# An antibody Fv against a Sphingomonas sigma factor domain

The target is a Sphingomonas protein annotated as containing an RNA polymerase sigma factor 70 region 4 type 2 domain. The binding site spans several helices and a short loop between two of them.

Target sequence: MDSVMNRDDIAARYRAAFQALPARTRTVFWLHCMLGRKISVVAQELTIPTVEVEDHLAAALVAIGSALDAQAVDAPVGE

The starting binder is an antibody Fv with a heavy and a light chain: VH: QVQLQESGPGLVKPSETLSLTCTVSGSSISSYNFHWVRQPPGKGLEGLGVIFLIDIEKYNSALMSRVTISKDNSKSQVSLKMSSLTAADTAVYYCARTYKNRGMDVWGQGTTVTVSS VL: DIQMTQSPSSLSASLGDRVTISCSASQGIYDLLNWYQQKPDGTVKLLIYYADSLASGVPSRFSGSGSGTDYTLTISSLQPEDIATYYCQQYYSDEFTFGGGTKLEIK

Predicted complex (target, then binder):
């Protein structure tokens, strides 16, 4: 039960979870989380309300978190 | 202390394939994006491409047919391959990492590659 | 692709001077702009990210400003160790294009 995913497994599961996202959710996640655009900028470029951008991000985090398993290694973002 | 170190041949022949390795110490590579950037003599910095933490690569559109970036998380290495070399590919080659939207916050010292007969 | 134009390409200034370096993008980049310093020995470090955020360990005499297509790096009081070439870089698109650089020399 205490198995830790290695880093290659984590990256592969992350990639698969990203690719499985619905199209608009995947686009929002890419623009904000990968390219670093602010939520307001993403909303402007996709011509959708900021709350819809936030909803897409929340959905992406749930889907990716579920795919990575609750027992995945907790790697700090600063590492 | 996180450190990036480029390694590879200093002299290669035209038409051959360049292979460079960026070795990362002091941190895992799984949470970061990694870039390759080059600088021809007397010229500016030119991005070659990036490998994102989710194993998706994006390349400079002018070079994408010749460039491949890969990583090996277990060895903490990021690699560059560039095919069909010409003298114009003579440059210092850097690897660099990106943390979130904070730019390339750690750079290697660079490795000089000369393409000459 | 997004073109980044820096000006001037080189400049000389005296110690203590206020120095400004300009960077212009071929389209709006929503403040997704970094500034880098490259020392004469080739070492590169991040100065500014997100147009105006100072990177860790960078002296407060460095600042960034701008919006839309036009951005500026300012050194409020030039020091001897600021001899370098300065590069802007957009990271709005996934090509992460650099400007042509500005070589700064001390008179």
């Amino acid at each position: 039960m205490d198995s830790v995913m290695n880093r290659d497994d984590i990256a592969a599961r992350y990639r698969a979870a990203f690719q499985a996202l619905p199209a608009r959710t995947r686009t929002v996640f890419w623009l904000h989380c990968m390219l670093g655009r602010k939520i307001s900028v993403v909303a402007q470029e996709l011509t959708i309300p900021t709350v819809e951008v936030e909803d897409h991000l929340a959905a992406a985090l749930v889907a990716i978190g579920s795919a990575l398993d609750a027992q995945a290694v907790d790697a700090p973002v600063g590492e | 202390q996180v450190q990036l170190q480029e390694s590879g041949p200093g002299l290669v022949k035209p038409s051959e394939t360049l292979s460079l390795t960026c070795t990362v110490s002091g941190s895992s590579i799984s949470s970061y994006n990694f870039h390759w950037v080059r600088q021809p003599p007397g010229k500016g910095l030119e991005g070659l491409g990036v490998i994102f933490l989710i194993d998706i690569e994006k390349y400079n559109s002018a070079l994408m047919s010749r460039v491949t970036i890969s990583k090996d998380n277990s060895k903490s290495q990021v690699s560059l391959k560039m095919s069909s070399l010409t003298a114009a590919d003579t440059a210092v080659y850097y690897c660099a990492r990106t943390y979130k939207n904070r730019g390339m916050d750690v750079w290697g010292q660079g490795t000089t590659v000369t393409v000459s007969s | 692709d997004i073109q980044m134009t820096q000006s001037p390409s080189s400049l000389s200034a005296s110690l203590g001077d206020r120095v400004t370096i300009s960077c212009s993008a071929s389209q709006g980049i929503y403040d997704l702009l970094n500034w880098y310093q490259q020392k004469p020995d080739g070492t590169v470090k991040l100065l500014i990210y997100y147009a105006d955020s100072l990177a860790s360990g960078v002296p407060s005499r460095f600042s960034g400003s701008g919006s839309g297509t036009d951005y500026t790096l300012t050194i409020s009081s030039l020091q001897p160790e600021d001899i370098a070439t300065y590069y802007c870089q957009q990271y709005y698109s996934d090509e992460f294009t650099f400007g042509g650089g500005t070589k700064l020399e001390i008179k």

Numbering runs sequentially along each chain. Every structure here is computed, and every verdict on binding comes from a prediction, with nothing measured. Each variant is built on, and compared with, the best design so far, called the reference.

## Heavy CDR-H2 and its neighbors

At the start, heavy CDR-H2 lies against the target's Tyr14, Phe18, Trp30 and Met34, while the light chain meets Arg37, Lys38, Val41 and Glu45.

The first variant changes heavy Ile54 to Thr, heavy Lys58 to Ser and light Tyr30 to Trp. Ile54 rests on target Tyr14, Phe18, Trp30 and Met34, Lys58 on Trp30, and Tyr30 on Val41. With these edits, the binder is predicted to hold the target more loosely. No reliable pose emerges. Smaller, polar side chains may cover the hydrophobic patch poorly, though the Trp could also be responsible.

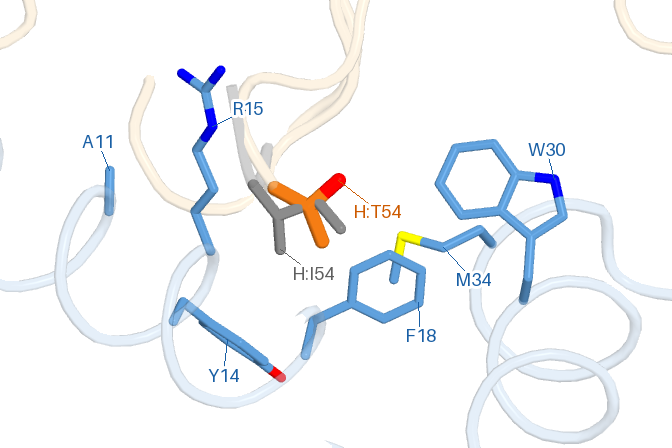
Heavy Ile54 to Thr, overlaid on the reference pose near target Tyr14, Phe18, Trp30 and Met34, with the old side chain gray, the new one orange and target residues blue. In every panel, a dashed line is a polar contact in that particular model; a bond that most other predictions lack is treated as absent in the text.

Next come heavy Leu53 to Asp, light Tyr50 to Leu and light Phe96 to Leu. Leu53 lies against target Tyr14 and Met34, Tyr50 meets Lys38, and Phe96 grazes Leu35. Introduced together, the edits are a predicted setback, and the model cannot place the binder with confidence. Putting a carboxylate against nonpolar side chains is one plausible cost, and losing the aromatic rings is another.

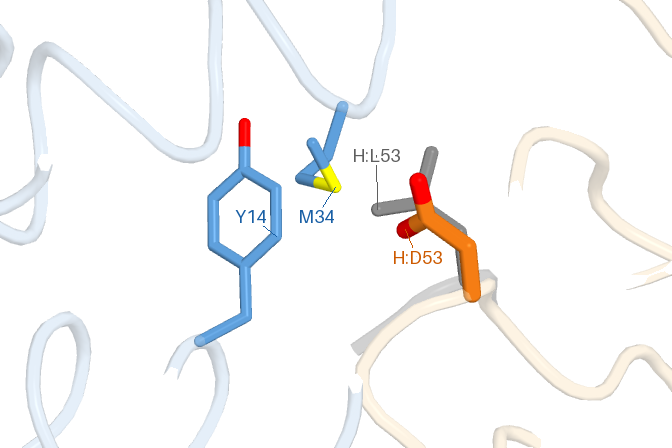
Heavy Leu53 to Asp, overlaid on the reference pose beside target Tyr14 and Met34.

Another variant pairs heavy Ile54 to Leu, in the same hydrophobic patch, with heavy Tyr99 to Ser, where the Tyr has no lasting target contact. Its predicted affinity holds about steady, so the reference stays. The pose shifts, and Leu54 keeps target Tyr14, Phe18 and Met34 while trading Trp30 for Phe29. The patch seems to accept a differently shaped hydrocarbon of the same size.

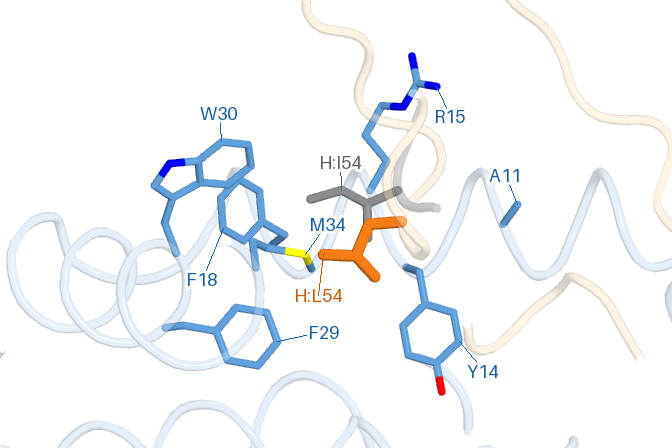
Heavy Ile54 to Leu among target Tyr14, Phe18, Phe29, Trp30 and Met34.

## CDR-H1, CDR-H3 and nearby positions

Now heavy Ser31 goes to Arg, heavy Asn101 to Tyr and light Tyr30 to Lys. Ser31 has no regular partner, Asn101 touches target Gly36, and Tyr30 touches Val41. For this combination, predicted binding is higher, and it becomes the reference.

In a shifted pose, Arg31 reaches target Leu68, Tyr101 covers both Gly36 and Lys38, and Lys30 just brushes Glu45. Heavy Asn33 gains a hydrogen bond to the target's Cys33 backbone, while heavy Leu53 and Ile54 move from Tyr14 to Phe29. A broad ring may suit the exposed backbone at glycine, and Lys complements Glu, but no single edit can claim the gain.

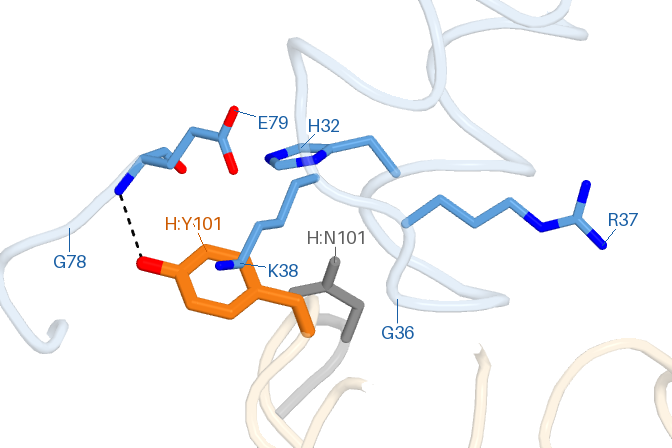
Heavy Asn101 to Tyr near target His32, Gly36, Arg37 and Lys38, with the earlier binder overlaid on the new pose.

The following edits are heavy Ser28 to Val and heavy Glu57 to Val. Ser28 makes no steady contact, and Glu57 only skims target Arg15. Relative to the reference, the pair is likely detrimental to binding. Neither Val finds a partner, and heavy Leu53 loses target Phe29 as heavy Ile56 picks up Trp30. Removing a negative charge near Arg15 might matter, but the contacts offer no clear explanation.

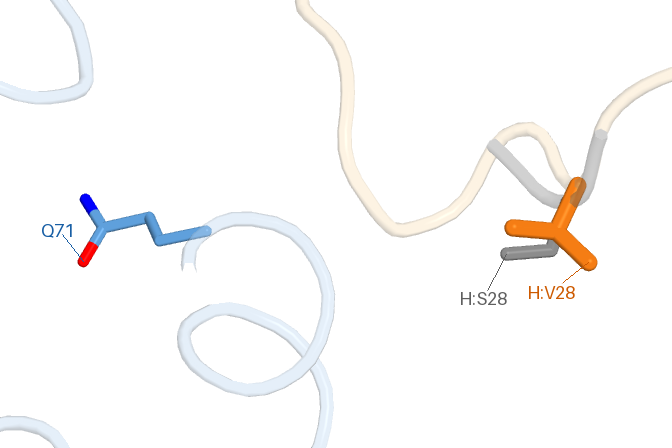
Heavy Ser28 to Val, shown with target Gln71.

Two tyrosines change next, heavy Tyr99 to Asp and light Tyr49 to Asp. Tyr99 now grazes target Ala75 and Pro76, and the framework residue Tyr49 grazes Lys38. This binder is predicted to bind far more loosely, with no dependable pose. Such faint contacts hardly account for the drop. Since Ser was tolerated at heavy 99 in an earlier setting, the added charges or the loss of Tyr49 may be what matters.

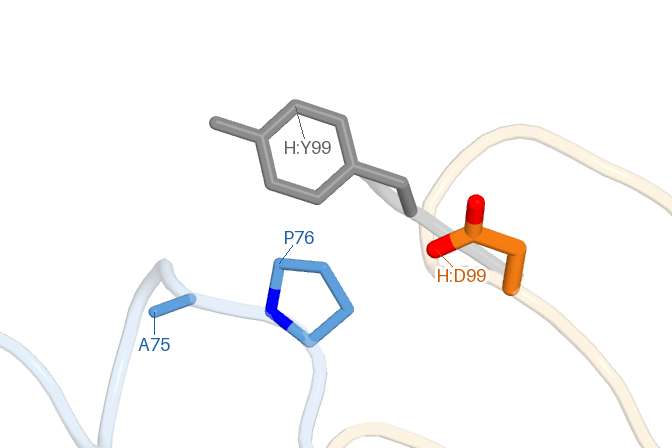
Heavy Tyr99 to Asp, shown with target Ala75 and Pro76.

## The light chain and the target loop

Light Leu32 to Val is a single edit, at a CDR-L1 position that leans on target Arg37. Introduced into the reference, it is a predicted improvement and is carried forward.

Val32 touches both Gly36 and Arg37. Light Tyr50 gives up target Val41 and gains a hydrogen bond to the Lys38 backbone, light Lys30 reaches Val41, and light Tyr91 settles on Leu35. The shorter side chain probably lets the target loop sit closer to the surrounding light-chain residues.

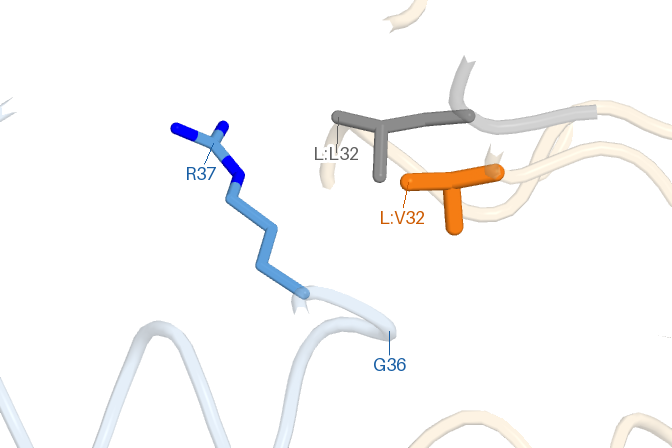
Light Leu32 to Val beside target Gly36 and Arg37.

Light Tyr50 to Phe then comes with light Tyr92 to Pro. Tyr50 lies along target Lys38 and bonds to its backbone. Tyr92 rests on Arg37 and Glu45, hydrogen bonding to Arg37 through its own backbone and to Glu45 through its side chain. For this variant, predicted affinity declines sharply, and no convincing pose is found. Phe lacks the hydroxyl, while Pro removes the aromatic ring and constrains the backbone, so either could undo the grip on the loop.

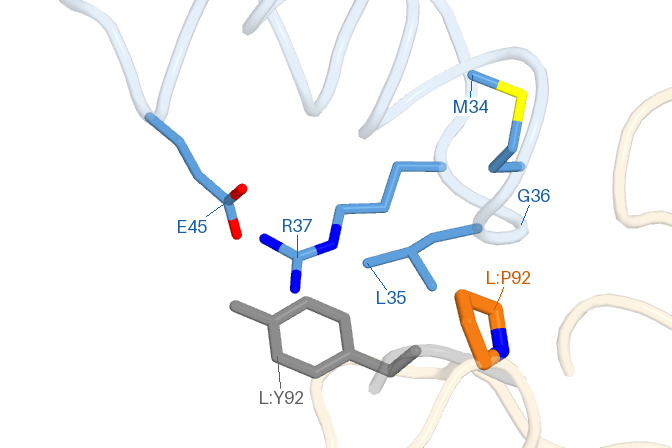
Light Tyr92 to Pro, overlaid on the reference pose near target Gly36, Arg37 and Glu45.

Light Tyr50 to Lys changes only the residue that holds target Lys38. For this edit, computed binding is much lower, and the binder's placement is uncertain. A flexible, positive side chain beside target Arg37 and Lys38 is probably a poor substitute for a flat ring with a well-placed hydroxyl.

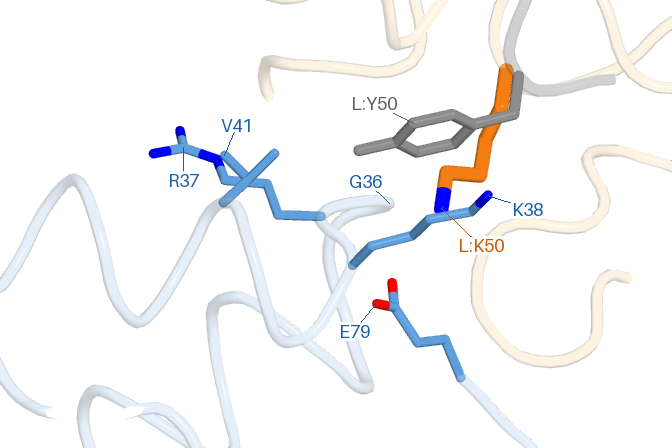
Light Tyr50 to Lys, overlaid on the reference pose near target Arg37, Lys38 and Val41.

The next variant combines heavy Arg31 to Ser, light Tyr50 to Phe and light Asp94 to Leu. In the reference, Arg31 touches target Gln71 and forms a salt bridge with Asp74, Tyr50 holds Lys38, and Asp94 brushes Leu35. The set is likely very detrimental to binding, and it yields no trustworthy pose. Both variants with Phe50 fare badly, which suggests that the hydroxyl matters, although neither tests it alone.

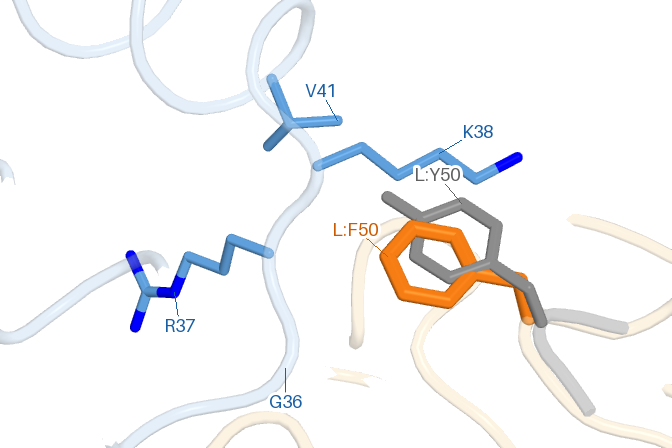
Light Tyr50 to Phe, overlaid on the reference pose near target Gly36, Arg37, Lys38 and Val41.

## CDR-H2 and the helical patch

Heavy Ser28 to Tyr is paired with heavy Ile54 to Gln. Ser28 still lacks a steady partner, while Ile54 now nestles against target Phe18, Phe29 and Met34. With these changes, the binder is predicted to attach far more loosely, and its pose is unresolved. An amide is probably costly to bury among these side chains, though the bulky Tyr28 may contribute.

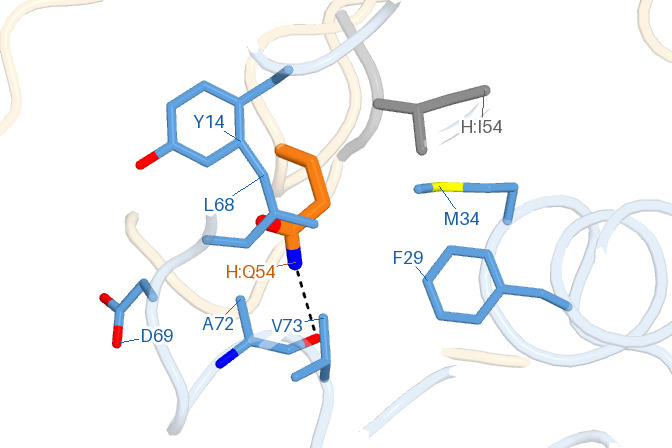
Heavy Ile54 to Gln, shown with target Tyr14, Phe29 and Met34.

Heavy Ile54 to Thr returns, this time with heavy Asp55 to Gln. Next to Ile54's patch, Asp55 touches target Ala11 and holds Arg15 through a salt bridge and a hydrogen bond from its own backbone. Together, the edits are a large predicted setback.

Thr54 keeps Ile's packing partners and adds a backbone hydrogen bond with Arg15. Gln55 keeps its backbone bond and reaches Tyr14, but the salt bridge is gone. Across the interface, light Val32 loses target Gly36, and light Tyr91 loses a backbone hydrogen bond to it. The new contacts apparently cannot make up for the missing charge pair, the more polar residue at 54 and the loosened loop.

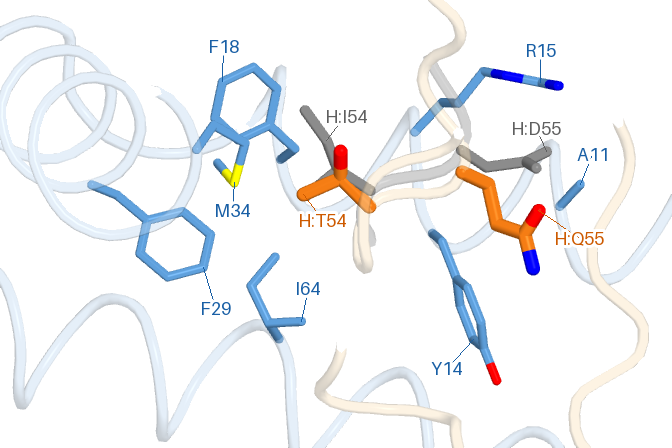
Heavy Ile54 to Thr and Asp55 to Gln near target Ala11, Tyr14, Arg15, Phe18, Phe29 and Met34.

## CDR-H1 and the light-chain loops

Heavy Arg31 to Ser now accompanies light Ser53 to Asn. Arg31 holds target Gln71 and Asp74, whereas Ser53 has no consistent contact. For this variant, predicted affinity improves, and it becomes the reference. Ser31 has no steady partner, and Asn53 only grazes target Lys38. These contacts do not explain the gain, but the salt bridge to Asp74 appears dispensable.

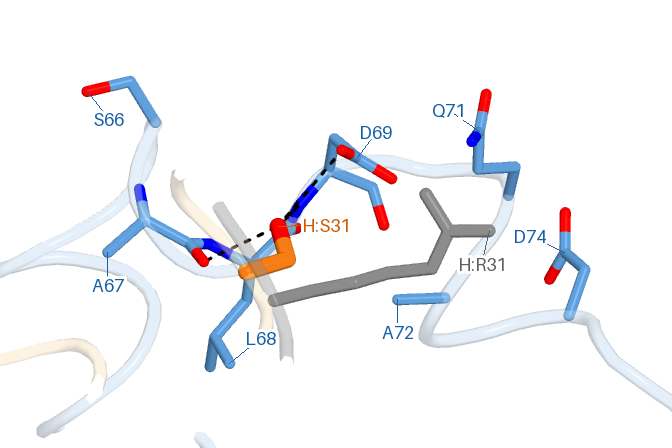
Heavy Arg31 to Ser, shown with target Leu68, Gln71 and Asp74.

Heavy Tyr32 to Asp alters a residue that makes no persistent contact with the target. For this edit alone, predicted binding is much lower, and the model settles on no clear pose. No lost target contact explains it. The ring may support the heavy-chain loops, or a negative charge may be unwelcome here.

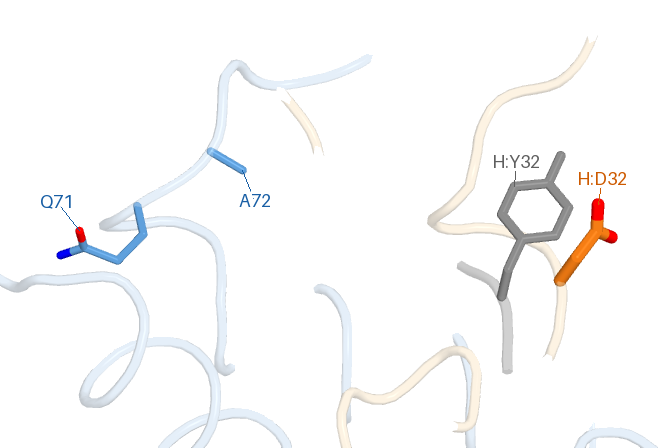
Heavy Tyr32 to Asp, shown with target Gln71 and Ala72.

Heavy Ser31 to Arg is then combined with light Val32 to Ala. Ser31 has no steady contact, and Val32 sits on target Gly36. Relative to the reference, the pair is likely strongly detrimental to binding.

Neither new residue engages the target steadily. Light Tyr91 loses target Leu35 and its backbone bond to Gly36, and light Phe96 also loses Leu35. The losses cluster around the target loop, suggesting that Ala is too small where Leu was a little too long, though Arg31 may share the blame.

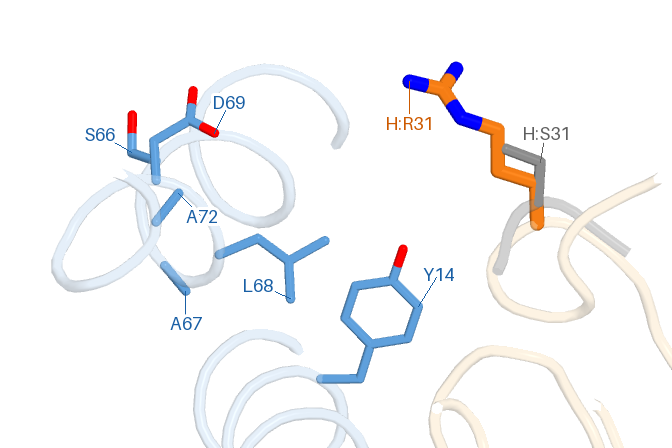
Heavy Ser31 to Arg, shown with target Tyr14, Leu68, Asp69 and Ala72.

## The whole interface

The best design carries heavy Asn101 to Tyr, light Tyr30 to Lys, light Leu32 to Val and light Ser53 to Asn, with heavy 31 back at its original Ser. Its modelled interface is confident, and it is predicted to bind far better than the start.

Final sequence: VH: QVQLQESGPGLVKPSETLSLTCTVSGSSISSYNFHWVRQPPGKGLEGLGVIFLIDIEKYNSALMSRVTISKDNSKSQVSLKMSSLTAADTAVYYCARTYKYRGMDVWGQGTTVTVSS VL: DIQMTQSPSSLSASLGDRVTISCSASQGIKDVLNWYQQKPDGTVKLLIYYADNLASGVPSRFSGSGSGTDYTLTISSLQPEDIATYYCQQYYSDEFTFGGGTKLEIK

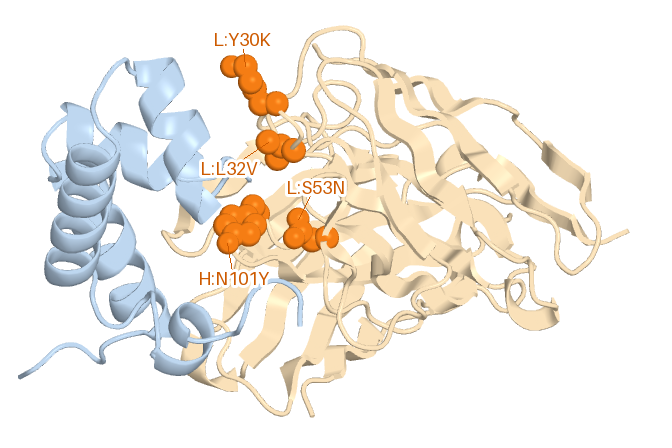
The final complex, with the target pale blue, the binder pale orange and side chains that differ from the start as orange spheres.

On the target's helices, the predictions favor hydrophobic side chains at heavy 52, 53, 54 and 56, covering Phe18, Trp30 and Met34. Ile or Leu suits heavy 54, and an acidic Asp55 beside target Arg15 looks worth keeping.

At the target loop, they favor a close fit and hydrogen bonds to the backbone. Light Val32, the best-isolated gain, sits on Gly36. Light Tyr50 holds Lys38, light Tyr91 meets Leu35 and Gly36, and light Tyr92 holds Arg37 and Glu45. Heavy Tyr101 adds a ring over Gly36 and Lys38, and light Lys30 forms a salt bridge with Glu45, although these two arrived together.

The predictions argue most directly against Lys at light 50 and Asp at heavy 32. Combined edits also warn against polar residues at heavy 53 and 54, other replacements for light Tyr50, Pro at light 92 and Ala at light 32. Even a residue with little or no target contact may be costly to change.